Our target was an archaeal L-threonylcarbamoyladenylate synthase, with this sequence: MKEPLILGCTAEAIKKAAEIIGGGGLVVYPTDTLYGLGCSALDEGAIKRLYAVKRRDLSKPVSIAVCDLRMLRRYTSFDEKAMQVLERFLPGPVTIILQKKGLPDLLTGGGRTIGIRIPENRAALRLIMNAGVPVVSTSANVSGREPPETPEEVLEQIPGVDLILDAGRLEGPPSTVIDLTTEKPRILREGRKPSWEIAVVLEEIYGGFEKRG

We began with a 66-residue minibinder: QKSEFRGYGFSFKELKLFVKLNKKAKKYYKENGSADGFFEELEKKYKNPKLIRALREYFEAYKRKQ

Modelled complex:
């Protein structure tokens, strides 16, 4: 019904976006991969609204973005080996599956794990920092459609958001996904971070990695 | 739409081989001061130029960060 605000990534716009997140709103923001669609990961009403605008099945989990390892530790559980992996790749275009802590079950369809990233993007990091909460991180497309690369494409697909932070054209590929919750880690999706770079680090730290299951 | 980037999509078996060869390249380099001989022999032996190219590229980046 009402069209979203579309603002460049100024300090004022980022503060506005953070206020919208704090009030249960939906914000589209740039990342070091594609545009992300976000809301407070602690606000179930906002999460339900996010799923509705994406037309996403509630059983399908979404990831979260945090601004640093300190915030990451508050919302996940992991061991020393996992920490070494996190330090190698974050911030960066990698999503890491870890055990969930202190986050609504709605985010994960009732599952015990969560995908988490620290995006290497100043606007995203400032947004999360100003919001003071983990922010949902999922591509800004309607389920089954191609991820939008520009604010205009975002608006065409999901006009029901409250604000779009405009950083121009952002291209894929999406983040690379690693699962550190199993005895041996798994590479679940090759994205912007090459899988061979991941594999070298996983061999070094864990002595190997498993075929994704 | 899977992977549209220019990256090096490798199978699980290829990733295991990559890791193994990377260890050998580093050892060879430490012992000889250069990995050129290692890569020359590798290119003669393996019929996977994509994997070898990725390995050489990664190894050169590794050298620069030592």
């Amino acid at each position: 019904m009402k069209e979203p605000l579309i603002l460049g990534c100024t300090a004022e716009a980022i503060k506005k976006a953070a206020e919208i997140i704090g009030g249960g709103g939906l914000v589209v923001y740039p990342t070091d991969t594609l545009y992300g669609l976000g809301c407070s990961a602690l606000d179930e009403g906002a999460i339900k609204r996010l799923y509705a605008v994406k037309r996403r099945d509630l059983s399908k989990p979404v990831s979260i973005a945090v601004c640093d390892l300190r915030m990451l530790r508050r919302y996940t559980s992991f061991d020393e080996k996992a920490m070494q992996v996190l330090e190698r790749f974050l911030p960066g275009p990698v999503t890491i599956i870890l055990q969930k802590k202190g986050l609504p079950d709605l985010l994960t369809g009732g599952g015990r794990t969560i995908g988490i990233r620290i995006p290497e993007n100043r606007a995203a990091l400032r947004l999360i920092m100003n919001a003071g909460v983990p922010v949902v991180s999922t591509s800004a497309n309607v389920s089954g459609r191609e991820p939008p690369e520009t604010p205009e494409e975002v608006l065409e697909q999901i006009p029901g958001v409250d604000l779009i932070l405009d950083a121009g054209r952002l291209e894929g590929p999406p983040s690379t996904v690693i699962d550190l919750t199993t005895e041996k880690p798994r590479i679940l999706r090759e994205g912007r971070k090459p899988s061979w770079e991941i594999a070298v680090v996983l061999e070094e730290i864990y002595g190997g990695f498993e075929k994704r299951g | 739409q899977k992977s549209e980037f220019r990256g090096y999509g490798f199978s699980f078996k290829e990733l295991k081989l990559f890791v193994k060869l990377n260890k050998k390249a580093k050892k060879y380099y430490k012992e000889n001061g250069s990995a050129d001989g290692f890569f020359e022999e590798l290119e003669k032996k393996y019929k996977n130029p994509k994997l070898i190219r990725a390995l050489r590229e990664y190894f050169e980046a590794y050298k620069r960060k030592q």

The site on the target included a helix bearing S195, W196, E197, A199, V200 and E203, the loop residues P173, E190, G191 and F209, and a strand carrying E210 and K211. The binder faced it with an early loop and helices 1 and 3; any residue I number above 66 belongs to the target. All structures and outcomes were computed rather than measured, with each effect judged by comparing how a structure predictor rated the interfaces.

Our first mutant was Y58->D, in binder helix 3, where the tyrosine lay against the target's W196 and V200. The modelled interface deteriorated, and the starting design remained the running best. The mutant could not be placed with confidence, probably because a short, charged aspartate could not cover that nonpolar surface as a ring did.

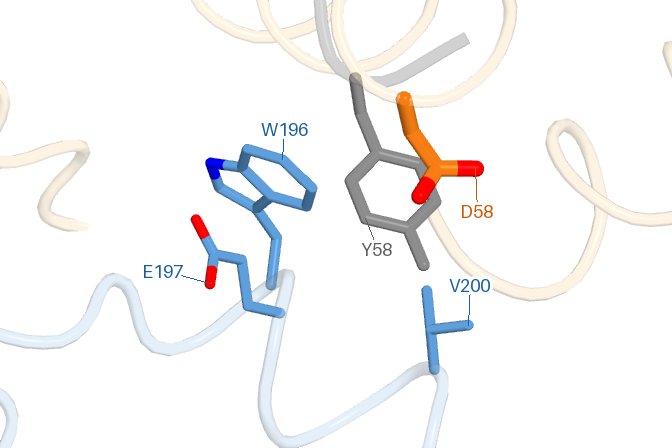
Y58->D is shown with the old side chain in gray, the new one in orange, and target residues W196, E197 and V200 in blue. Here and below, any dashes link polar atoms that lie close in one sampled model; some don't hold up in repeat predictions, and the text doesn't count them.

Next came V19->H in helix 1, at a valine that nestled against the target's A199, V200 and E203. The modelled interface deteriorated sharply. No reliable pose emerged, so I can only infer that histidine was too bulky or polar to sit so close to the target helix.

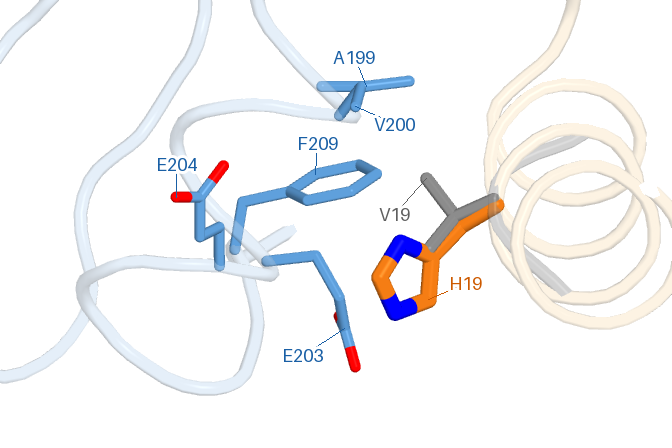
V19->H is laid onto the earlier design's pose, with target residues A199, V200, E203, E204 and F209.

In the binder's loop, F5->Y added a hydroxyl to a ring that touched the target's P173, E190 and G191. The modelled interface held about level, and the swap was not kept. Of those partners Y5 retained only E190, while the binder's Y8 gained a backbone hydrogen bond to that residue, so gains and losses may have cancelled.

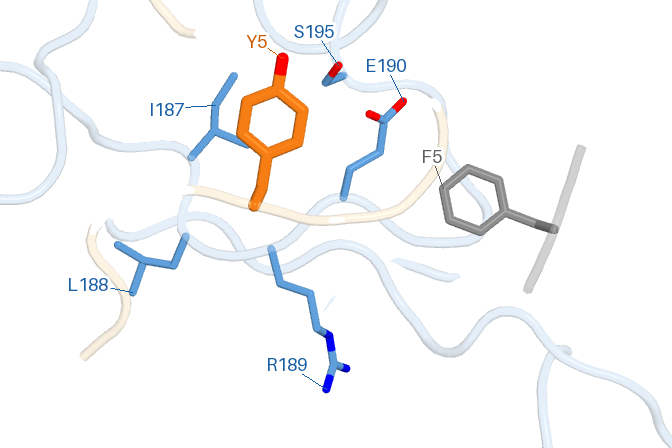
F5->Y is shown with the old binder laid onto the new pose, beside target residues I187, L188, R189, E190 and S195.

The double mutant Y8->F/V19->A changed a loop tyrosine that grazed the target's E190, S195 and W196, along with the valine facing A199, V200 and E203. Together the swaps made the modelled interface deteriorate, and left no trustworthy pose. Alanine may have been too small to fill the valine's space, but I cannot separate its effect from that of the lost hydroxyl.

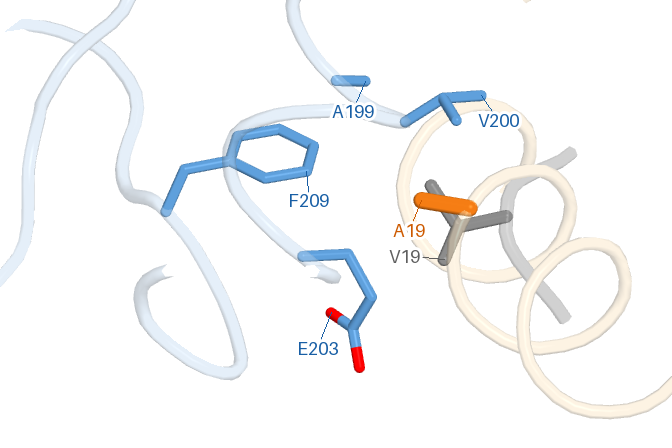
The V19->A swap appears with target residues A199, V200, E203 and F209.

With F12->Q, a polar amide replaced a helix 1 ring that rested on the target's F209, E210 and K211. The modelled interface improved, and this mutant became the running best. Q12 stayed against E210 and hydrogen-bonded to the backbone of K211. The binder's F10 also gained a backbone hydrogen bond to K211, and L15 reached that residue, although K23 lost its packing against E203. This target strand probably offered exposed backbone groups, which an amide can satisfy and a phenyl ring cannot.

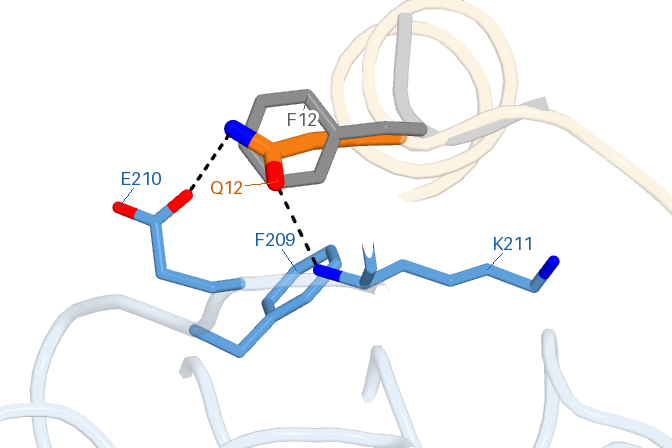
F12->Q is drawn beside target residues F209, E210 and K211.

On that background came N22->Y/A61->K. The asparagine in helix 1 only brushed the target's V200, and the alanine in helix 3 had no consistent partner. The pair improved the modelled interface, and both swaps were carried forward. Y22 now leaned on V200, while K61 formed a salt bridge with the target's E197. The added nonpolar cover, the matched charges or both could have helped, since neither swap was tested alone.

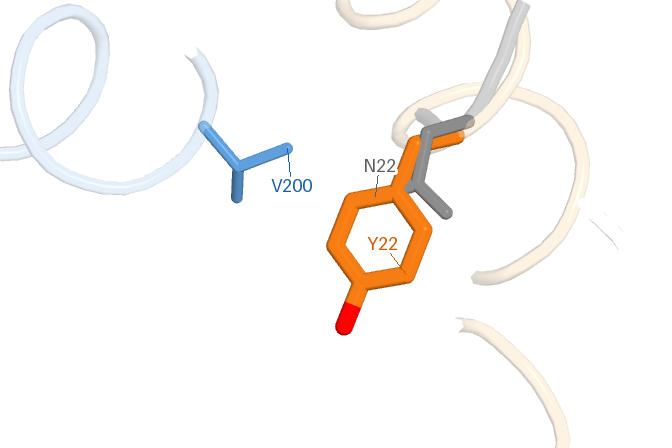
The N22->Y swap appears with target residue V200.

We returned to the loop with F5->P, where the phenylalanine by now touched only the target's P173. The modelled interface was essentially unchanged, and F5 stayed. Proline made no lasting contact with the target, which suggested that the ring had been contributing little.

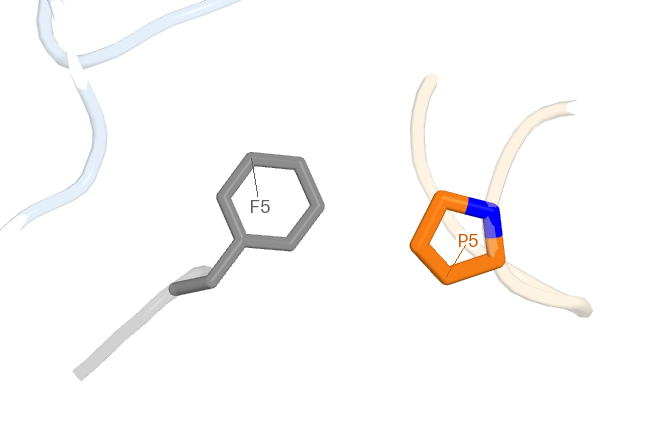
F5->P is shown with the old binder laid onto the new pose and no target residue near enough to draw.

The mutant L15->R altered a helix 1 leucine that sat among the target's S195, W196, A199, F209 and K211. A large deterioration of the modelled interface followed. The prediction gave no dependable placement, most likely because this largely nonpolar niche could neither fit a long arginine nor compensate for burying its charge.

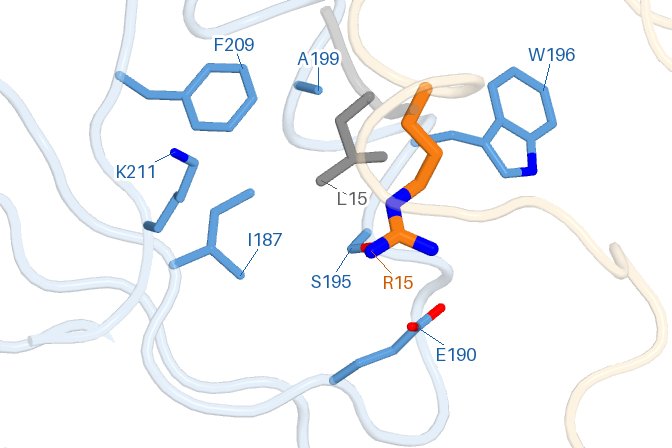
L15->R is drawn among target residues I187, E190, S195, W196, A199, F209 and K211.

In helix 3, A54->R replaced an alanine that touched the target's W196. This made little difference to the modelled interface, and the running best stood. R54 still lay against W196. Presumably there was room here for arginine's nonpolar stem to meet the ring while its charged tip stayed in solvent.

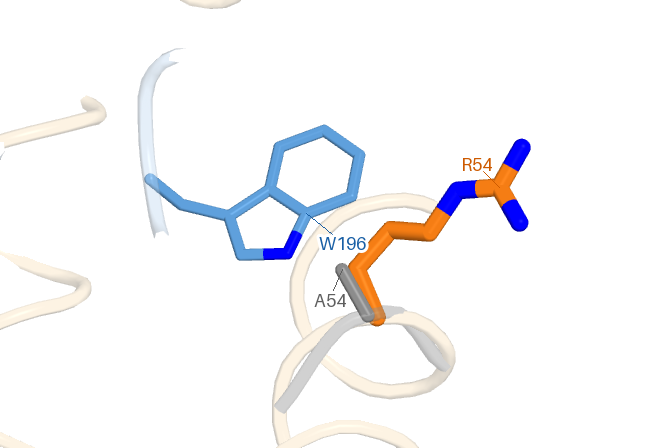
A54->R appears beside target residue W196.

The swap K16->E reversed a charge in helix 1, where the lysine rested on the target's F209 and hydrogen-bonded to its backbone. The modelled interface improved, giving us a new running best. E16 only skimmed F209, but the binder's Q12 picked up a hydrogen bond to that backbone. Removing the lysine may have freed the spot for glutamine; the contacts showed no particular role for the negative charge.

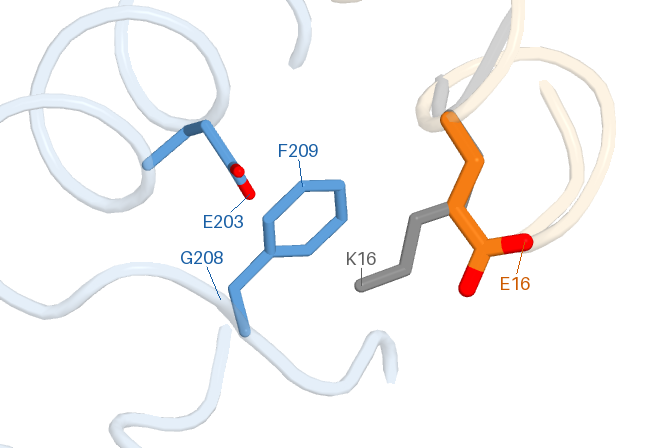
K16->E is shown with target residues E203, G208 and F209.

Then came Y58->W/K61->N in helix 3. The tyrosine at this stage touched the target's W196, E197 and V200, and the lysine paired with E197. Here the modelled interface deteriorated, so neither swap was kept. W58 still met W196 and V200, but both positions lost E197. Elsewhere, the binder's L15 lost A199, V19 traded V200 for F209, and K23 and E57 settled against E203 and W196, respectively. The broken salt bridge could have been responsible, as could a shift forced by the larger ring.

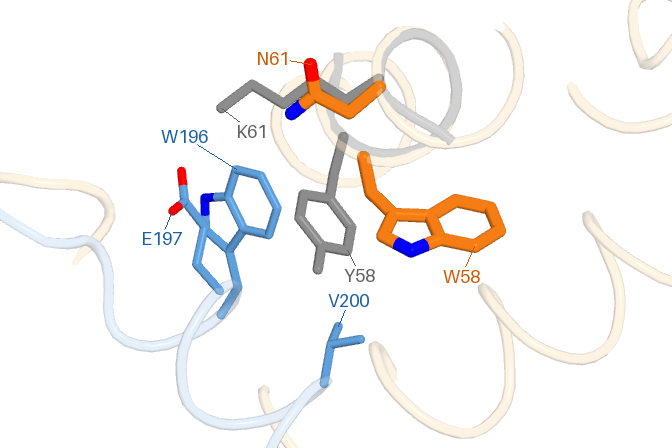
Y58->W/K61->N is drawn with target residues W196, E197 and V200.

Back in the loop, F10->Y added a hydroxyl to a residue that lay on the target's W196 and made a backbone hydrogen bond to K211. The modelled interface deteriorated badly. Y10 kept W196 but lost the hydrogen bond, the binder's Y8 came away from W196, and K61 lost its salt bridge, though V19 gained contact with F209. I suspect that accommodating the hydroxyl displaced the loop and disturbed the wider fit.

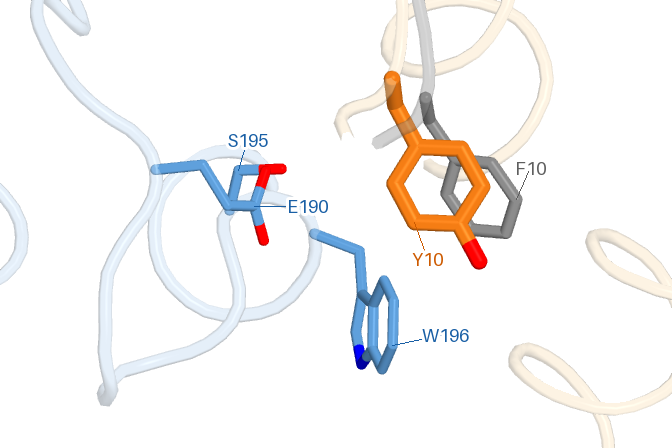
F10->Y appears with target residues E190, S195 and W196.

The mutant K44->R changed a helix 2 lysine that had no regular contact with the target. The modelled interface stayed much as it was, and so the lysine remained. Arginine found no partner either, as one might expect of a conservative swap away from the site.

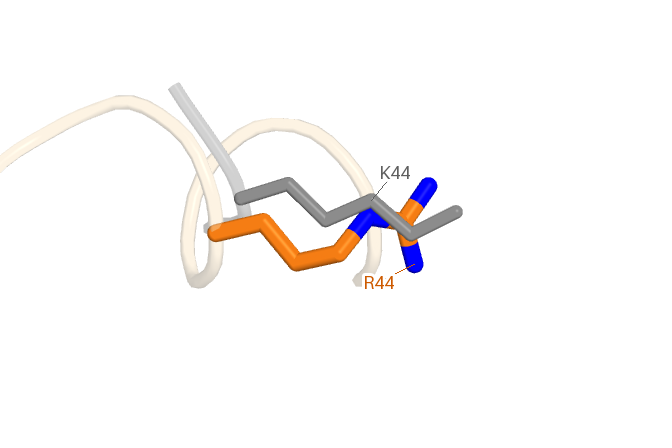
K44->R is shown with no target residue close enough to draw.

In F18->L/Y58->R, two binder rings were replaced at once. Both had covered the target's W196 and V200, from helices 1 and 3, and Y58 also touched E197. The result was a steep deterioration of the modelled interface. L18 kept only W196, while R58 reached W196 and V200 but sat near the target's positively charged R88. The binder's Q12 also slipped off E210. Thinner nonpolar cover and charge repulsion were both plausible causes, and this mutant could not distinguish them.

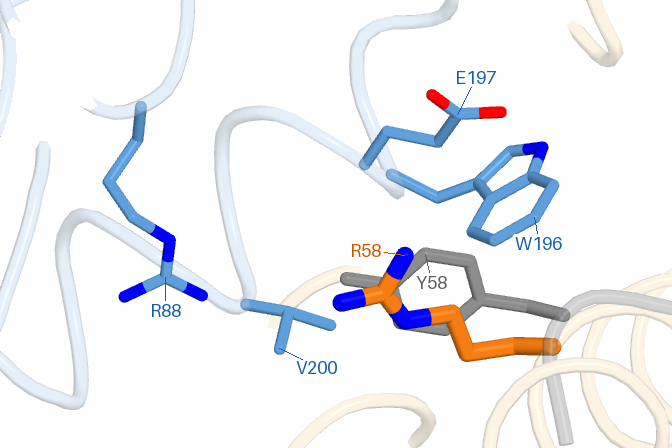
The Y58->R swap is drawn with target residues R88, W196, E197 and V200.

The swap K24->E reversed the charge of a helix 1 lysine with no stable partner on the target. The modelled interface hardly changed, and the swap was not adopted. Glutamate likewise made no sustained contact, probably because this position faced away from the site.

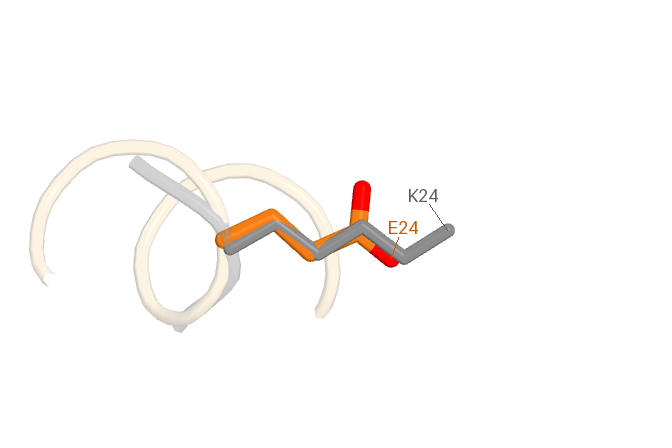
K24->E is shown with no target residue within drawing range.

The overall best design thus carried F12->Q/K16->E/N22->Y/A61->K. Its modelled interface was confidently predicted and had improved greatly over the start. This was its sequence: QKSEFRGYGFSQKELELFVKLYKKAKKYYKENGSADGFFEELEKKYKNPKLIRALREYFEKYKRKQ

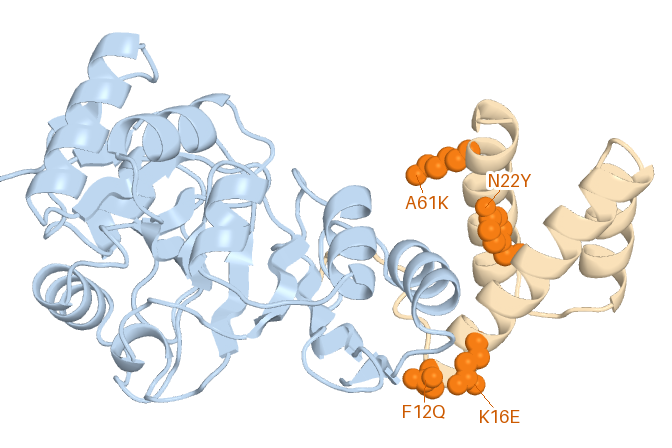
The whole final complex is shown with the target in pale blue, the binder in pale orange, and side chains that differ from the start as orange spheres.

So what did this target want from a binder? The predictions favored a nonpolar core over the target's W196, A199 and V200, built from the binder's F10, L15, F18, V19 and Y58, with Y8 and A54 also meeting W196. They preferred phenylalanine to tyrosine at 10, medium-sized aliphatic side chains at 15 and 19, and tyrosine at 58. The case for a ring at 18 rested on its contacts and a double mutant.

Around that core, the predictions favored an amide at binder position 12 to hydrogen-bond with the target backbone at F209 and K211, and glutamate over lysine at 16. They also favored, as a pair, a tyrosine at 22 over V200 and a lysine at 61 opposite E197, while K23 kept its salt bridge to E203. Binder positions 5, 24, 44 and 54 tolerated the swaps tried without benefiting. The things to avoid, by these predictions, were arginine at 15, histidine at 19, a hydroxyl on the ring at 10 and aspartate at 58. Less certainly, since those swaps came in pairs, they also argued against shrinking 18 or 19, placing arginine or tryptophan at 58, and giving up the positive charge at 61.